Side-chain swaps in a minibinder against acyl carrier protein

The target is an acyl carrier protein from Actinomycetota: MSQVDRNVVVDVVRNQLADILEIDPSSINEGHSFADDLGADSIALIELVDCLEQEFSQTLPDFQFDDDDLVNLRTVADAVDYIVRAHG

The starting binder is a helical minibinder of 83 residues: SPLERAVQALLDRIGRLIADLRKVAKEPGDIRTLEALAAEYRGVKDSGGLSLEQKHARLGDILQRLRRLFATVMAHKRARAAQ

The site is mostly helical. The target presents a hydrophobic patch, including I43, I46, L70 and V71, bordered by S42 and the acidic residues D41, E47, D50, E53, D67 and D68. From the binder's first helix, A9, L10 and R13 meet target V71, while L17, D20 and L21 lie near target S42 and I43. From its third helix, H56 and L63 reach target D68 and D67 respectively, R67 forms salt bridges with target D50 and E53, and F70 rests on target I43, I46 and E47.

All structures and outcomes here are computed, with no experiment behind them. Each mutant is compared with the parent sequence, meaning the best design so far.

The swap D20S greatly hurts predicted binding. In the parent, binder D20 lies against target D41, S42 and I43 and hydrogen bonds to both the backbone and the side chain of S42. The mutant cannot be placed reliably on the target, so its contacts are unknown. A reasonable inference is that the shorter serine cannot reproduce those hydrogen bonds, and that they outweigh any repulsion from target D41. D20 stays.

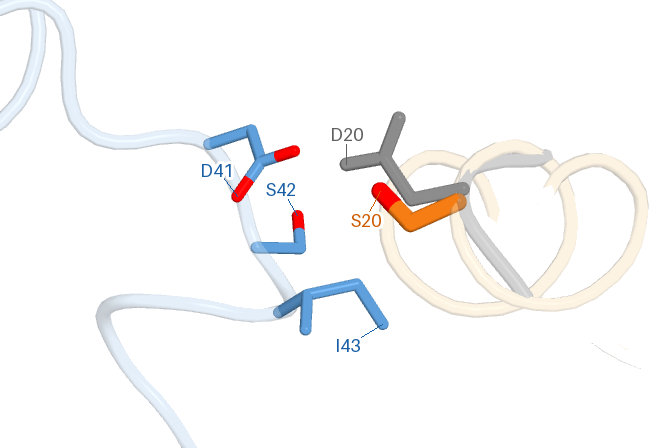
D20S, laid onto the parent's pose, with the old side chain gray, the new one orange, and target D41, S42 and I43 blue. Throughout, dashed lines are the polar contacts of just the one model drawn; a bond that most other predictions lack is treated as absent in the text.

The R13I mutant is predicted to associate with the target more readily than the parent. The arginine touches target V71 and hydrogen bonds to the backbone of V71 and L73; isoleucine keeps only the V71 packing. Elsewhere, binder M74 gains target I43, while binder D20 and R67 stop packing against target S42 and I46 respectively. A hydrophobic side chain seems to suit this spot, perhaps because partly burying a charge costs more than the hydrogen bonds repay. This mutant becomes the parent sequence.

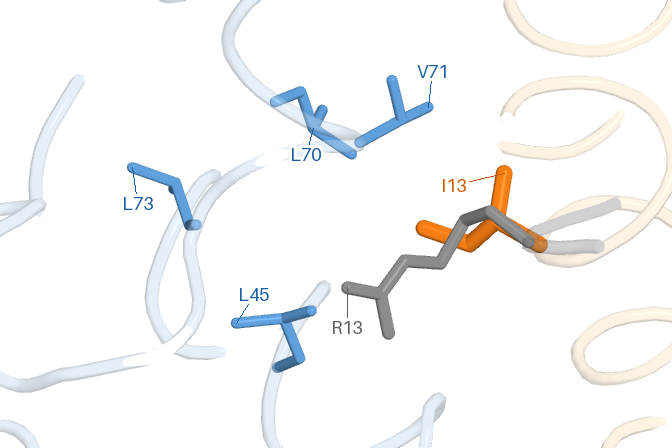
R13I beside target L45, L70, V71 and L73.

With F70V in place, the binder far outperforms the parent in the predictions. Phenylalanine spreads over target I43, I46 and E47, whereas valine touches only I46. Yet the binder's first helix gains: L10 meets target D67, I13 meets target L70, and R16 forms a backbone hydrogen bond with target S42. The ring may have been propping the proteins apart, so that a smaller residue lets the whole face settle. F70V is carried forward with R13I.

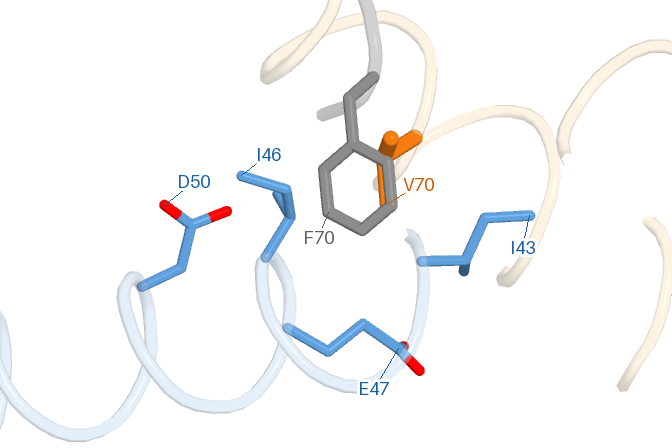
F70V with target I43, I46, E47 and D50.

R16Q neither helps nor hurts computed binding. At this first-helix position, the backbone hydrogen bond with target S42 gives way to simple contact with the same residue. Neither that bond nor the positive charge appears to contribute much, and the parent is unchanged.

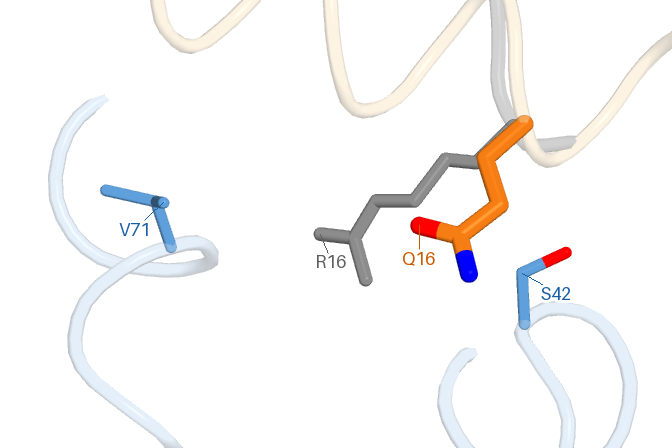
R16Q near target S42 and V71.

The L17T mutant is expected to associate about as readily as the parent. Leucine, on the first helix, lies against target S42, I43 and I46. Threonine keeps I46, gives up I43 and hydrogen bonds with S42, while binder I13 loses target L70. The polar gains may offset the lost packing. The parent keeps L17.

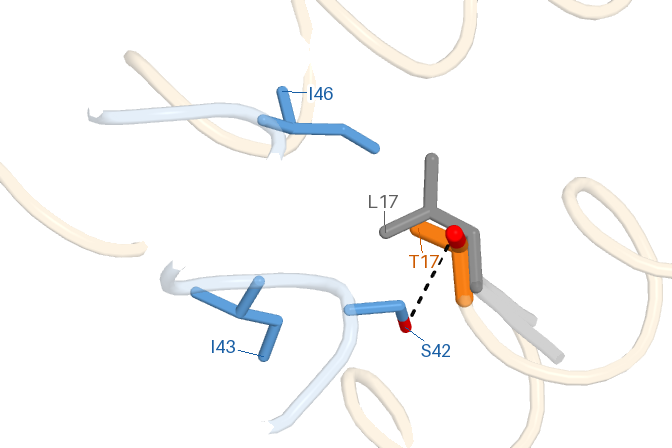
L17T facing target S42, I43 and I46.

With V24R, farther along the first helix, the modelled binder matches the parent. Valine only grazes target I43; arginine packs against it and forms a salt bridge with target D41. Binder V70 also reaches target I43, but binder I13 comes away from target L70 and V71. An exposed salt bridge competes with water, and any benefit may be cancelled by those losses. The swap is not kept.

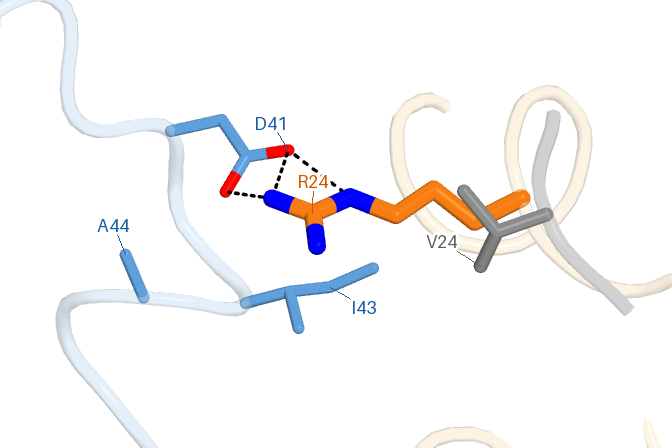
V24R with target D41, I43 and A44.

L17Y sharply weakens predicted binding. Tyrosine still touches target S42 and I46 but loses I43, and the surrounding contacts rearrange. Binder I13 leaves target L70 and binder R16 loses its hydrogen bond with target S42, although binder D20, R67 and V70 gain packing and D20 moves away from the charge of target D41. The large ring probably fits poorly in the space leucine fills, and new contacts elsewhere do not guarantee a better interface. L17 stays.

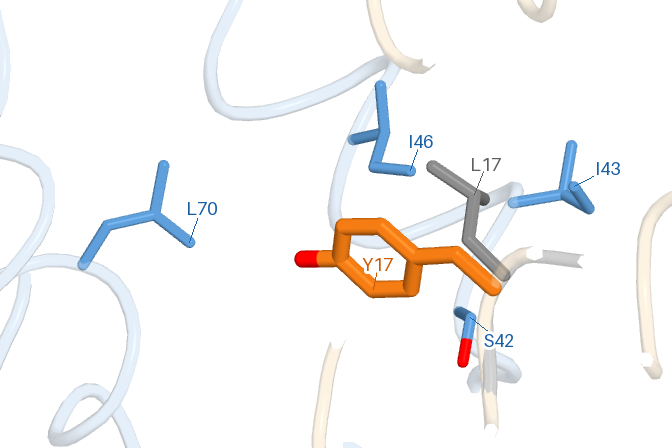
L17Y among target S42, I43, I46 and L70.

The L17V mutant associates about as readily as the parent in the model. Valine retains target I46 and has a backbone hydrogen bond with target S42, in place of leucine's packing against S42 and I43. Binder I13 loses target L70 and V71. Taken with threonine, this suggests that a small branched side chain is enough here, though it offers no reason to change the parent.

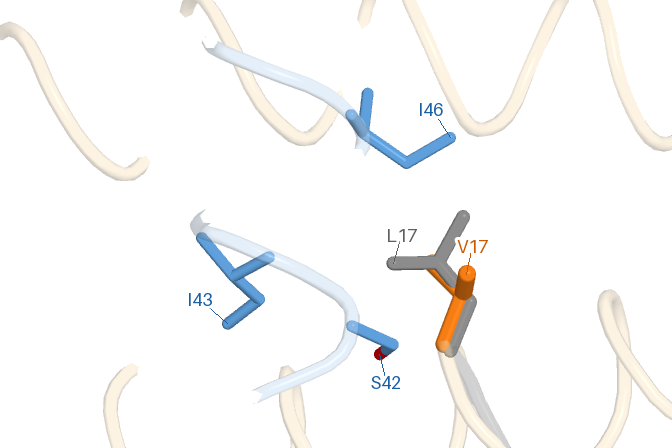
L17V beside target S42, I43 and I46.

With K77A in place, the binder is predicted to match the parent. Neither lysine nor alanine makes a lasting contact with the target from this third-helix position, which fits the neutral outcome. Binder I13 again loses target L70, a contact that seems to slip easily and at little cost. K77 is retained.

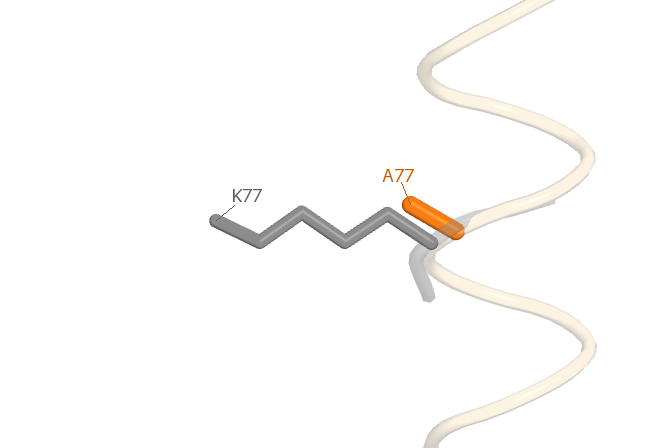
K77A, with no target residue close enough to be drawn.

H56Q neither improves nor impairs modelled binding. Histidine, on the third helix, lies against target D68 and hydrogen bonds to it, while glutamine hardly reaches it. Binder L63 and R67 also lose target D67, and target L70 gains binder R67 while losing binder I13. These contacts along the acidic edge appear dispensable. The parent stands.

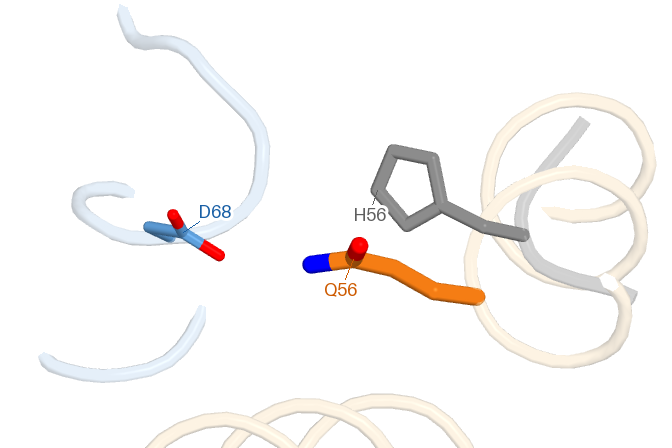
H56Q next to target D68.

The L17H mutant is predicted to associate far less readily than the parent. Histidine touches target S42 and I46 and hydrogen bonds to S42, but loses I43. The first-helix contacts that arrived with F70V, made by binder L10, I13 and R16, all disappear, while binder V70 gains target I43. Threonine is also polar and also loses I43 without penalty, so the likelier problem is the rigid ring, a feature histidine shares with tyrosine. The swap is dropped.

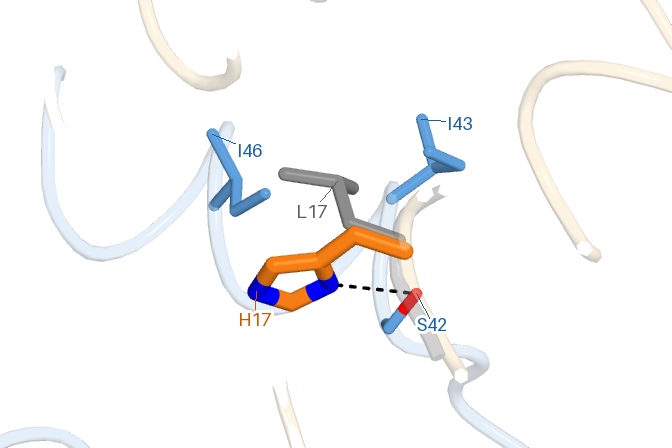
L17H with target S42, I43 and I46.

With D20P, the binder underperforms the parent in the predictions. Proline keeps contact with target I43 but loses the aspartate's contact with D41 and its hydrogen bonds to S42; binder R16 loses its bond with S42 as well. Proline can also distort a helix. Both replacements of D20 point to the value of its carboxylate, although the contacts do not explain why proline costs less than serine did in an earlier parent. D20 remains.

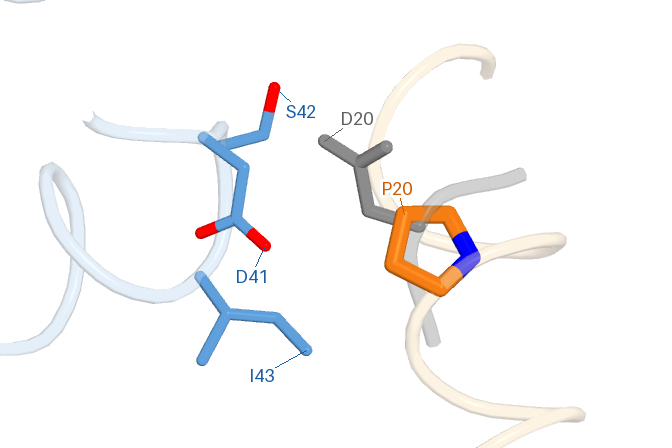
D20P opposite target D41, S42 and I43.

Q64S leaves predicted binding about where it was. This third-helix glutamine only brushes target D67, and the shorter serine makes no stable contact. There is apparently little to lose, and the parent is unchanged.

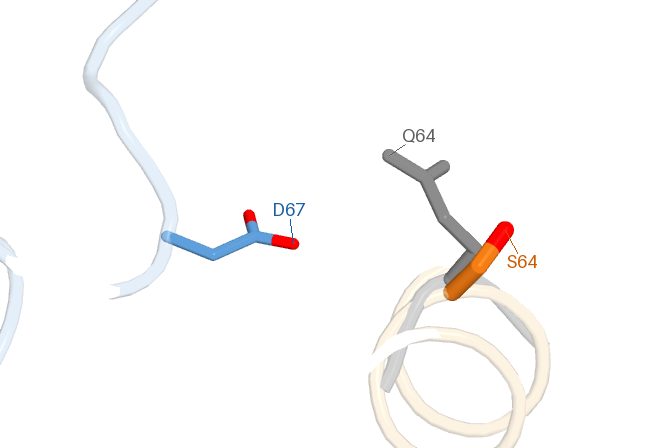
Q64S near target D67.

The Q64A mutant is expected to associate as readily as the parent. Alanine also gives up the faint contact with target D67, and its side chain cannot hydrogen bond, so the interface does not seem to need a polar group here. The parent keeps Q64.

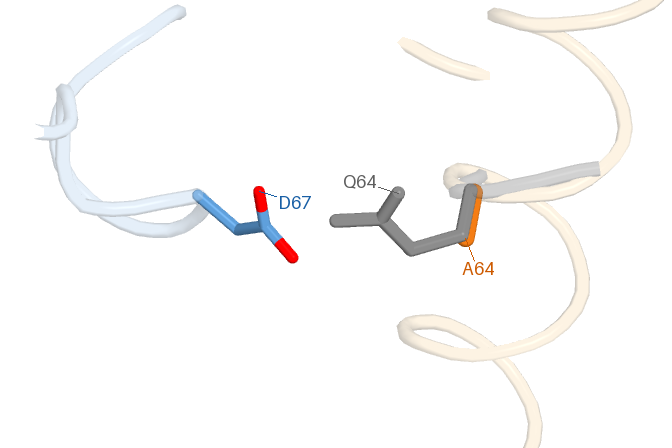
Q64A near target D67.

With I13F in place, the modelled binder outperforms the parent. Isoleucine reaches target L70 and V71; phenylalanine keeps both and extends to target S42, L45 and I46. Binder R67 gains target L70, while binder A9, L10 and R16 give up their interactions with target V71, D67 and S42 respectively. The ring appears to fill a hydrophobic hollow between the target's helices that isoleucine only borders. This mutant becomes the parent sequence.

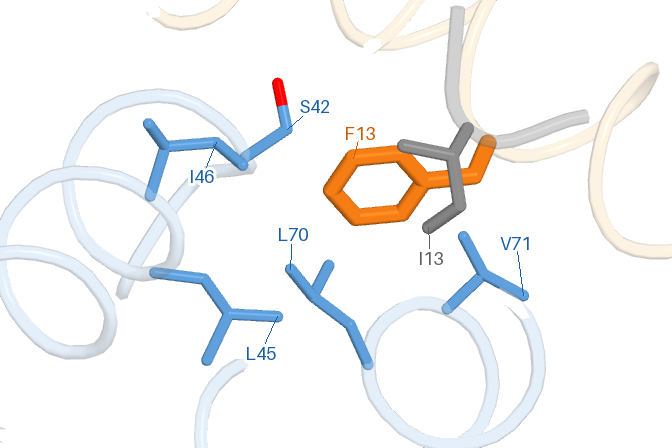
I13F among target S42, L45, I46, L70 and V71.

R16E neither helps nor hurts predicted binding. In this parent the arginine only skims target S42, and glutamate does the same. Reversing a charge might be expected to matter against such an acidic target, but this side chain probably sits too far out to feel it. R16 stays.

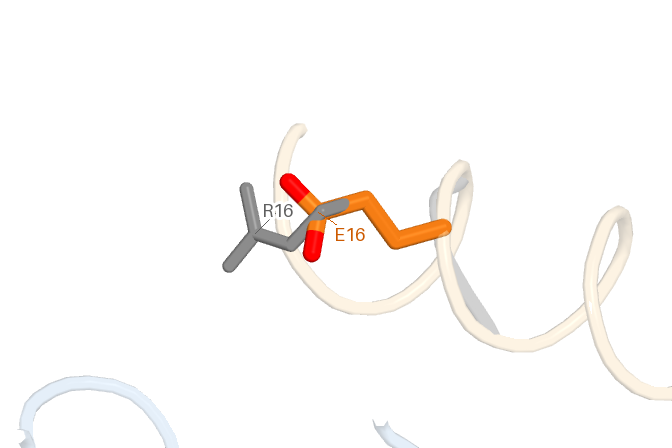
R16E, with no target residue close enough to be drawn.

The A9R mutant is computed to associate about as readily as the parent. Alanine, on the first helix, sits at the fringe of target V71 and N72, whereas arginine lies against N72 and hydrogen bonds to it. A bond at the exposed rim may only just repay the cost of fixing a long, flexible side chain. The swap is not kept.

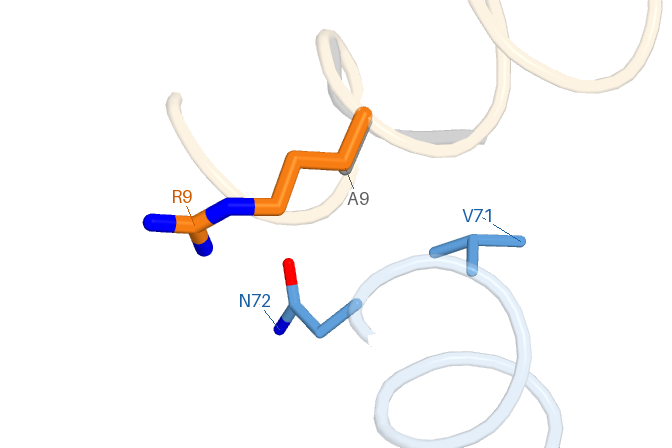
A9R beside target V71 and N72.

The best design overall is the start with R13F+F70V, position 13 having passed through isoleucine. It has a confidently modelled interface and is predicted to bind far better than the start.

Its sequence is: SPLERAVQALLDFIGRLIADLRKVAKEPGDIRTLEALAAEYRGVKDSGGLSLEQKHARLGDILQRLRRLVATVMAHKRARAAQ

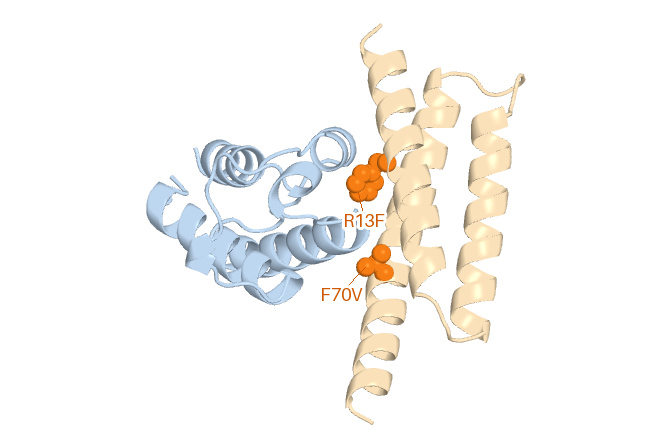
The whole final complex, with the target pale blue, the binder pale orange, and the side chains changed by R13F+F70V as orange spheres.

The predictions favor a binder that covers this target's hydrophobic patch with side chains sized to each position. Binder position 13 does best with a large hydrophobic ring reaching target L45, I46, L70 and V71. Position 70 does much better with a compact valine on target I46 than with phenylalanine. Position 17 accepts leucine, valine or threonine, and position 20 favors an aspartate that hydrogen bonds to target S42, even with target D41 close by.

Around that core, binder L21 and M74 cover target I43, binder R67 pairs with target D50 and E53, and binder R78 pairs with target E47, though no swap tests their importance. Binder positions 9, 16, 24, 56, 64 and 77 tolerate the swaps tried, and extra polar contacts at the rim bring no predicted gain. The changes to avoid, by these predictions, are a ring at position 17, a bulky aromatic at 70, a return to arginine at 13, and loss of the aspartate at 20.